The starting design was a 79-residue minibinder directed against an O-methyltransferase from Acrobeloides nanus, whose sequence here may represent a single domain. All structures and binding changes described below were computed, not measured.

Target sequence: MLSAPEILQFGKNFIQFIGAKRVLDIGTFTGSSALAWALAVPSDGEVISMDVQHETLNAIGKQIIDKRPEISKKIKFELRPATETLDNLIEKGEAGKFDFAFIDADKINYPIYYTKSMELLRPGGVIFVDNALWHGKVVTEPDGDDDTRAIAKCNDLISNDPASTNVTVNERT

Starting design: QFVLVMDDSDRVLDLLVKLIGDMKKKYFKDEEDRKRFAKFLRSMIKLVKKIIKRNPGNSKRLRRSLKKLKELLKEVESY

Computed backbone of the complex, before any changes:
Amino acid sequence: MLSAPEILQFGKNFIQFIGAKRVLDIGTFTGSSALAWALAVPSDGEVISMDVQHETLNAIGKQIIDKRPEISKKIKFELRPATETLDNLIEKGEAGKFDFAFIDADKINYPIYYTKSMELLRPGGVIFVDNALWHGKVVTEPDGDDDTRAIAKCNDLISNDPASTNVTVNERT
Amino acid sequence: QFVLVMDDSDRVLDLLVKLIGDMKKKYFKDEEDRKRFAKFLRSMIKLVKKIIKRNPGNSKRLRRSLKKLKELLKEVESY
Repeated sequence: MLSAPEILQFGKNFIQFIGAKRVLDIGTFTGSSALAWALAVPSDGEVISMDVQHETLNAIGKQIIDKRPEISKKIKFELRPATETLDNLIEKGEAGKFDFAFIDADKINYPIYYTKSMELLRPGGVIFVDNALWHGKVVTEPDGDDDTRAIAKCNDLISNDPASTNVTVNERT
Repeated sequence: QFVLVMDDSDRVLDLLVKLIGDMKKKYFKDEEDRKRFAKFLRSMIKLVKKIIKRNPGNSKRLRRSLKKLKELLKEVESY
């Protein structure tokens, strides 16, 4: 029902509402999510966008982003496993210093991405976890068991986390 | 922290509305919080109306979500 641009627009509204300045963007891909967050944060804001490849980013998003220095100055593109970037931030004492996280990357690592994002986010911070492709994959590709198990583990972590006020379509709420 | 799990693309808006309701409980402390929350709710209502306009033949769930957002706004503004 909702398109990717519409989901990004909802995210921007949340960023502006909570006064987010520092954003974790786990999964860069085209760079469209990083751009959306950079547009929403104030001029002294920061978006850390994480991916293991920049081919798609260089082909699509960078051409737009690089032409706008007021936007590009807010985005740090990290070309390495997101787990490394998240661990480095925690080691540097950045726990609790981020405001918003968007997780839209390799499903196998979602439990790790969620756990580390929760460490880095302040109280009242917001996480969007995008696993809509997982639902469609279950319907059309039933042999995606590893991804399915990782998503289930992540959902269990979220539902059992007392720090989490969460919403999901599962039977619990 | 507030966590939105987008595990069904057809229900993302329903989940957003639930999360906004939960956030209201934490941001409904004083007049400035209520003003910020009302402004946020108006921006969400505007976006949902735009989505309904683009999807006129399949808008029942969207309209239900819109109604819930309007009810939340009414609660915030009646305080």

The binder's N-terminal strand paired with two target segments, Gly125–Ala132 and Ala163–Val167. Its first two helices covered the target's Phe10, Phe14 and Phe17, largely with hydrophobic side chains. This design was the initial baseline.

## Step 1: V3R/L4K/K18E/Y27E

Predicted affinity after V3R/L4K/K18E/Y27E stood far below that of the baseline. The binder's Val3 had rested against the target's Tyr114, Ile127 and Ile158, and Leu4 against its Phe128, both also contributing backbone hydrogen bonds. All four substituted positions lost stable contact, and the binder shifted. Charges probably suited the hydrophobic strand site poorly, although the helix substitutions may have contributed.

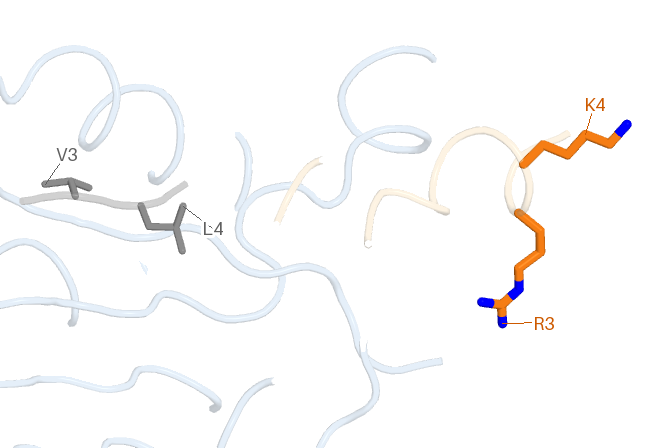
V3R/L4K, with the old binder superimposed on the new pose and no target residue near enough to draw; close-ups show old side chains in gray, new ones in orange and target residues in blue. In every panel, a dashed line is a polar contact in that particular model; only those that persist from model to model count as bonds in the text.

## Step 2: V3Y/K18R

With V3Y/K18R, the binder was predicted to bind less strongly. Its Tyr3 kept much of valine's hydrophobic environment but lost the backbone bonds to the target's Thr165 and Val167, suggesting that the larger ring disturbed strand pairing. The binder's Arg18 also lost lysine's contacts with the target's Val167 and Thr173.

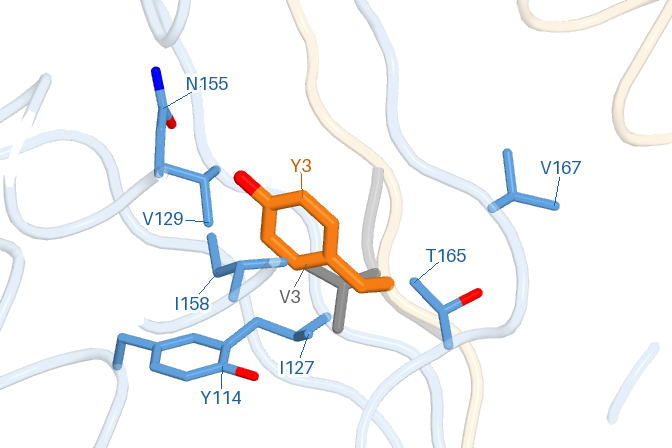
V3Y beside the target's Tyr114, Ile127, Val129 and Ile158.

## Step 3: Q1Y/F2L

Introducing Q1Y/F2L decreased the predicted affinity. The binder's Gln1 had hydrogen-bonded to the backbone of the target's Met118, Leu121 and Arg122; tyrosine retained only the Leu121 bond. At binder position 2, leucine preserved strand pairing but exchanged the target's Gly124 for Phe14. An aromatic ring may fit better there, since flat side chains can lie close against glycine.

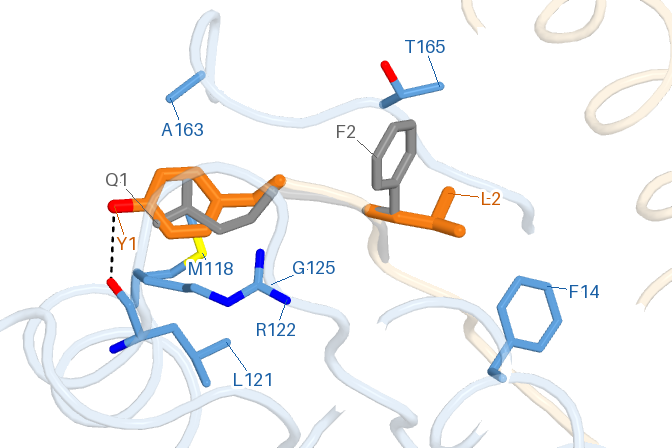
Q1Y/F2L near the target's Phe14, Met118, Leu121 and Arg122.

## Step 4: K26V/S43R/M44F/L62Q

Modelled affinity after K26V/S43R/M44F/L62Q stood roughly level with the baseline, which was retained. The binder's Arg43 gained a hydrogen bond to the target's Gln16, and Phe44 added the target's Phe14 to methionine's contacts with Phe10 and Asn13. Binder positions 26 and 62 loosened their hold on the target's Thr165 and Met1, respectively, so gains and losses may have cancelled.

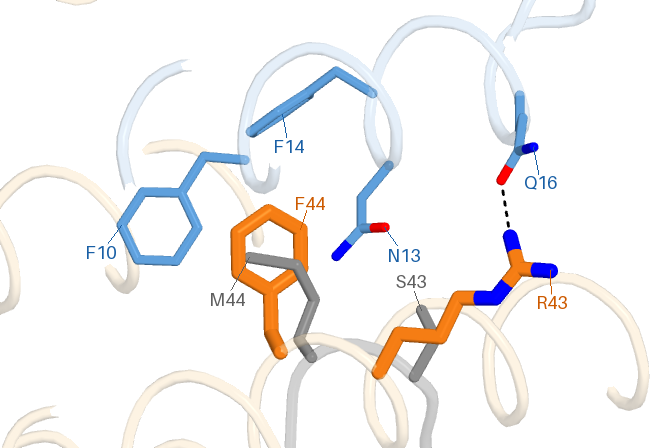
M44F/S43R beside the target's Phe10, Asn13, Phe14 and Gln16.

## Step 5: Q1H/L13E/F40V/N58H

The Q1H/L13E/F40V/N58H variant was expected to bind much less strongly, and its position on the target could not be reliably modelled. The binder's Leu13 had touched the target's Phe10, while Phe40 had spanned its Asn13, Phe14 and Phe17. Charging one and shrinking the other plausibly undermined this hydrophobic surface, but neither substitution was isolated.

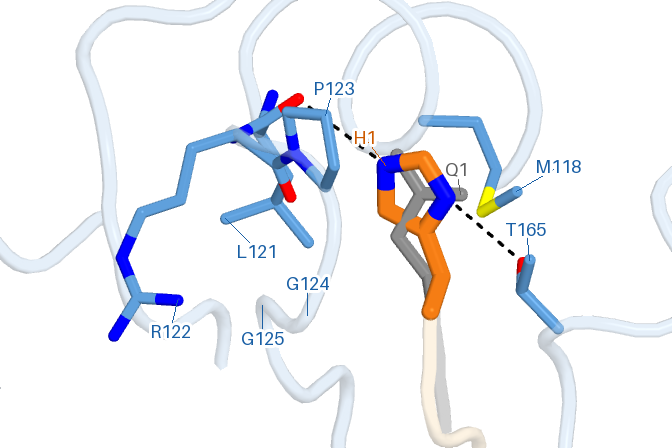
Q1H near the target's Met118, Leu121 and Arg122.

## Step 6: Q1P/F2Y

Introducing Q1P/F2Y increased the computed affinity, and this variant became the baseline. The binder's Pro1 gave up glutamine's side-chain hydrogen bonds but lay against the target's Met118, Leu121 and Ala163, still pairing with Thr165. Its Tyr2 kept phenylalanine's contacts, including the target's Gly124 and Val126. Proline's compact, nonpolar ring may suit this site, although backbone bonds to the target's Val167 were lost and the contacts did not clearly explain the gain.

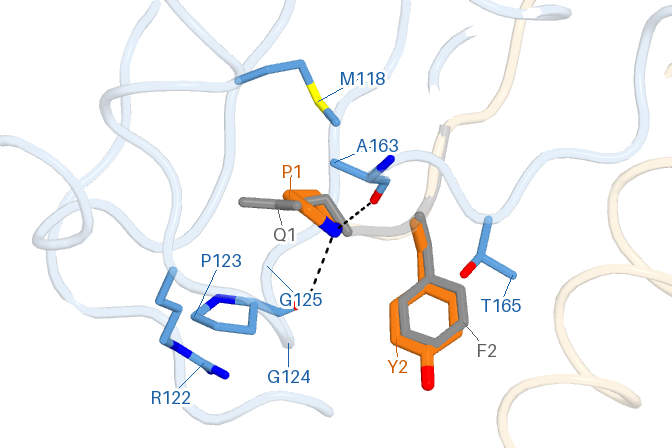
Q1P/F2Y near the target's Met118, Gly124, Ala163 and Thr165.

## Step 7: M44I/I51W

Predicted affinity after M44I/I51W fell well below the new baseline. The binder's Ile44 preserved methionine's partners, whereas Trp51 still touched the target's Leu2 and Glu6 but no longer Phe10. Tryptophan may have been too bulky to occupy isoleucine's place beside that ring.

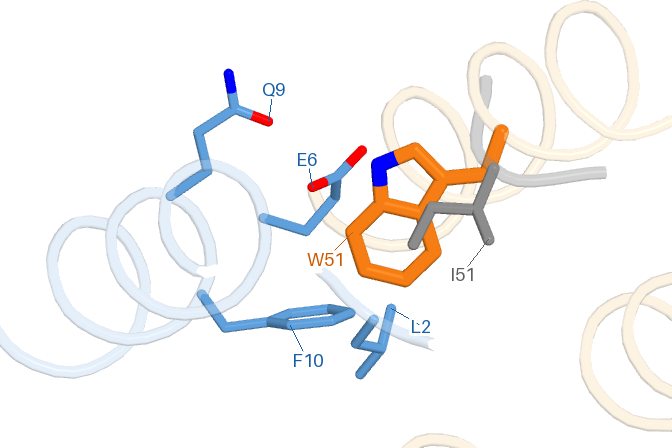
I51W beside the target's Leu2, Glu6, Gln9 and Phe10.

## Step 8: Y2F/D14N/F37V/L47F

With Y2F/D14N/F37V/L47F, binding was predicted to be much weaker, and no dependable arrangement of the complex emerged. Phenylalanine had already been accommodated at binder position 2, and Asp14 had lacked a stable partner. The likelier causes were shrinking the binder's Phe37, which had met the target's Phe17, and enlarging Leu47, which had met its Gln9 and Phe10.

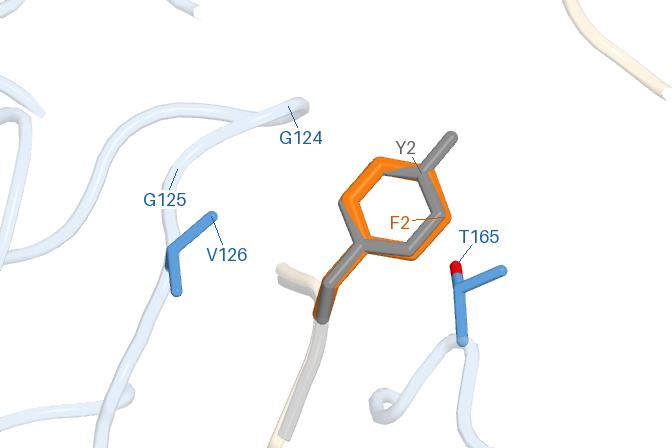
Y2F beside the target's Gly124, Gly125, Val126 and Thr165.

## Step 9: D7W/L16K/L19I/R61L

Introducing D7W/L16K/L19I/R61L sharply decreased the modelled affinity. The binder's Trp7 reached the target's Leu133 and Val169, and Ile19 sat against its Val167, while position 61 made no lasting contact. However, the binder's Leu16 had bridged the target's Phe10 and Phe14, and lysine reached only Phe10. A charge in this hydrophobic patch was a plausible cost.

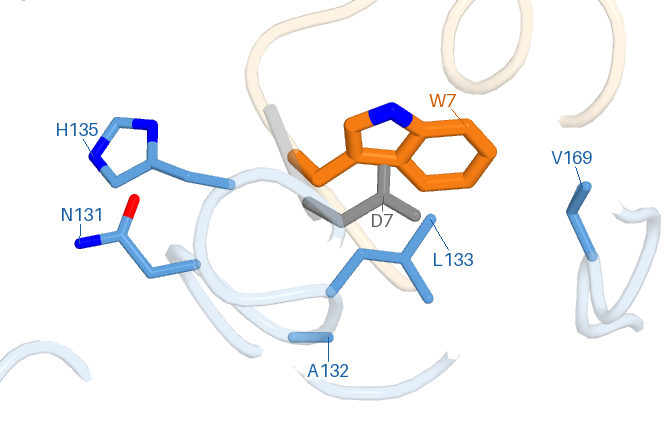
D7W near the target's Leu133, His135 and Val169.

## Step 10: R11I/R61L

Computed affinity after R11I/R61L stood below the baseline. The binder's Arg11 had only grazed the target's His135 and Arg172, and neither new side chain engaged the target consistently. These local changes explained little, though elsewhere the binder's Met6 lost contact with the target's Ile7 and Asp130.

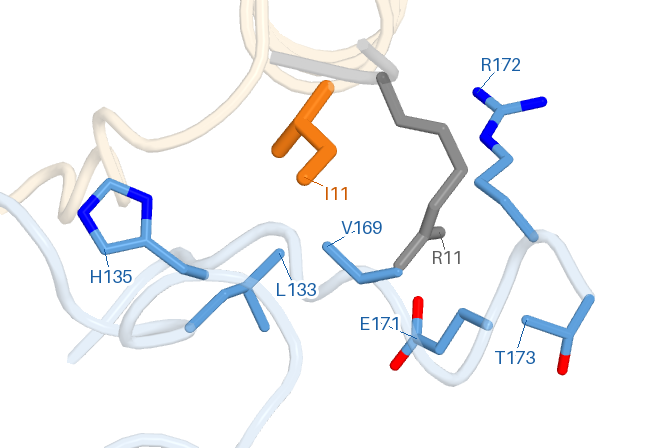
R11I near the target's His135, Val169 and Arg172.

## Step 11: M44Y/R61H

The M44Y/R61H variant was expected to bind far less strongly. The binder's Tyr44 kept the target's Phe10 but lost Asn13, as did the neighbouring Ser43; His61 remained unengaged. Because phenylalanine had been tolerated at position 44 in step 4, ring size alone seemed an insufficient explanation, and the hydroxyl may have fitted poorly.

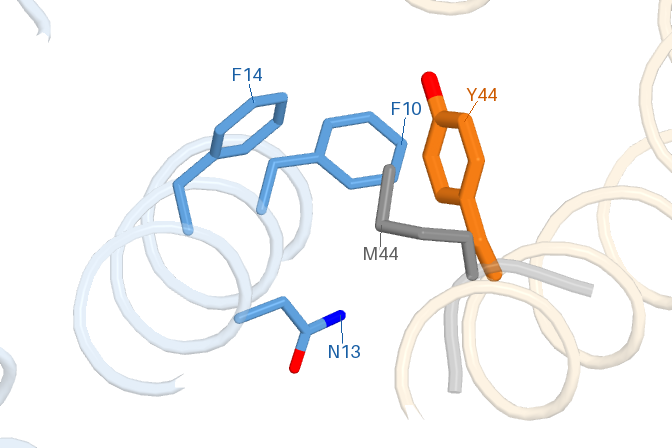
M44Y beside the target's Phe10, Asn13 and Phe14.

## Step 12: M6L/D22K/Y27M/M44N

Introducing M6L/D22K/Y27M/M44N increased the predicted affinity, and all four substitutions entered the baseline. The binder's Leu6 preserved methionine's strand pairing and contacts with the target's Ile7, Phe128 and Asp130, losing Phe102. Where the binder's Asp22 had made only glancing contact, lysine lay along the target's Thr165 and Val167 and hydrogen-bonded to its Asn166 backbone. The binder's Met27 stayed against the target's Phe17, while Asn44 kept Phe10 and gained a hydrogen bond to Asn13. The new polar contacts may have helped, but no single substitution could be credited.

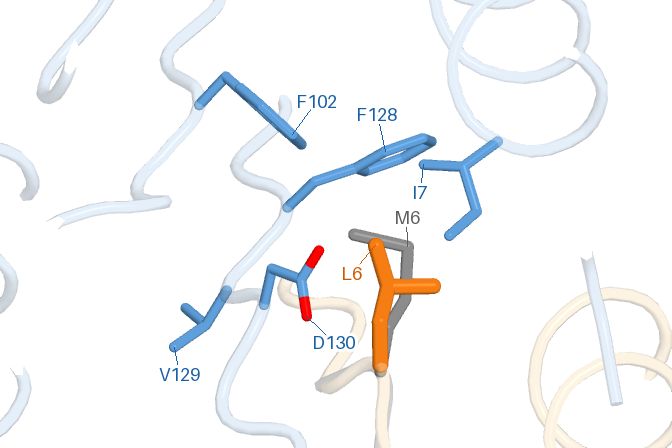
M6L beside the target's Ile7, Phe102, Phe128 and Asp130.

## Step 13: L19I/R54K

Modelled affinity after L19I/R54K stood about level with the baseline, so neither substitution was kept. The binder's Ile19 added the target's Asn166 to leucine's Val167 contact, and Lys54 formed a salt bridge with the target's Glu6, which arginine had only brushed in this baseline. Both exchanges preserved side-chain character, consistent with their apparent tolerance.

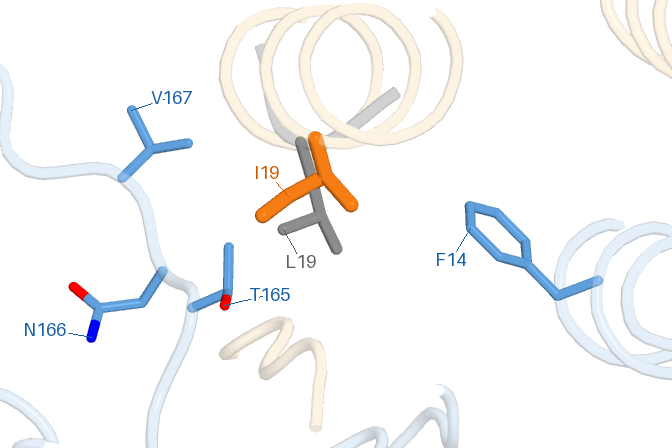
L19I near the target's Thr165, Asn166 and Val167.

## Step 14: P1G/D7G/L16Y/L19I

With P1G/D7G/L16Y/L19I, the binder was predicted to bind much less strongly. Its Gly1 maintained backbone pairing but lost proline's contacts with the target's Met118, Leu121 and Pro123, while Gly7 remained marginal. The binder's Tyr16 still reached the target's Phe10 and Phe14, and Ile19 behaved as in step 13. Lost packing and added flexibility from the glycines were possible causes.

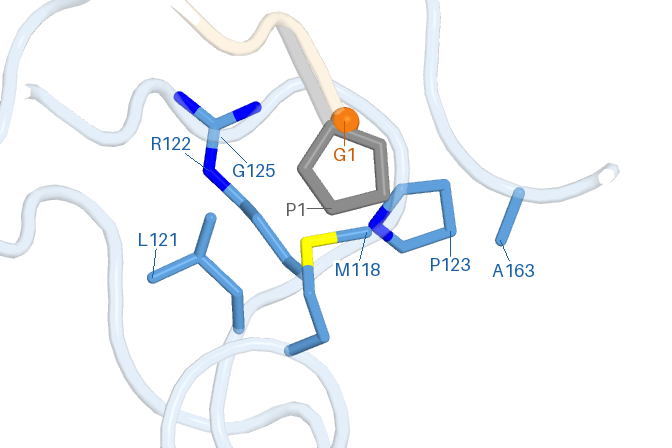
P1G near the target's Met118, Leu121, Pro123 and Ala163.

## Step 15: D8E/L16P

Introducing D8E/L16P greatly decreased the computed affinity. The binder's Glu8 extended aspartate's contacts to the target's Leu2 and Ile7, but Pro16 lost the target's Phe14, and the binder's Val48 and Ile51 lost Phe10. Proline lacks the backbone hydrogen that a helix needs and probably distorted this binding face.

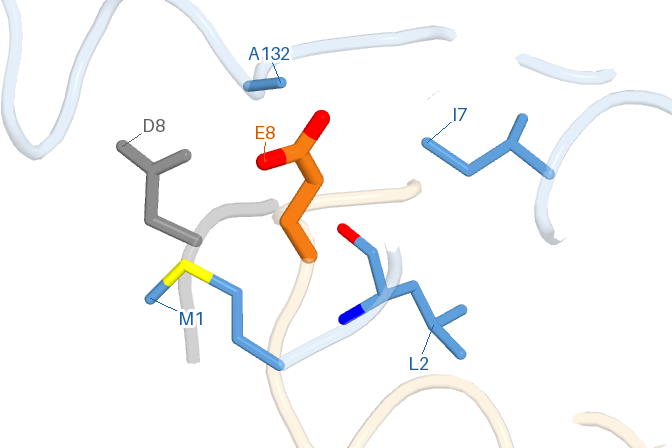
D8E near the target's Met1, Leu2, Ile7 and Ala132, with the old binder superimposed on the new pose.

## The resulting design

The best design was that of step 12, carrying Q1P/F2Y/M6L/D22K/Y27M/M44N. It had a confidently modelled interface and a higher predicted affinity than the start.

Final design: PYVLVLDDSDRVLDLLVKLIGKMKKKMFKDEEDRKRFAKFLRSNIKLVKKIIKRNPGNSKRLRRSLKKLKELLKEVESY

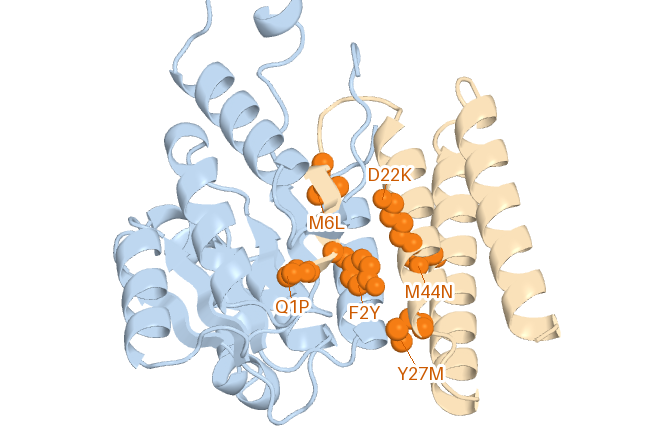
The final complex, with the target in pale blue, the binder in pale orange and side chains differing from the start as orange spheres.

The predictions favored a binder that paired a largely hydrophobic strand with the target's sheet: proline at position 1 beside the target's Met118 and Leu121, an aromatic residue at 2, valine at 3, and leucines at 4 and 6. Over the target's Phe10, Phe14 and Phe17, they favored aliphatic residues at binder positions 13, 16, 47 and 51 and phenylalanines at 37 and 40. Leucine at 16 fared better than every variant replacing it. Polar side chains suited the margins, where the binder's Lys22 and Asn44 found hydrogen-bond partners.

Although substitutions were always tested in combination, the predictions argued against charges in the hydrophobic strand or aromatic patch, large rings at binder positions 3 and 51, tyrosine at 44, glycine at 1 and proline within the first helix.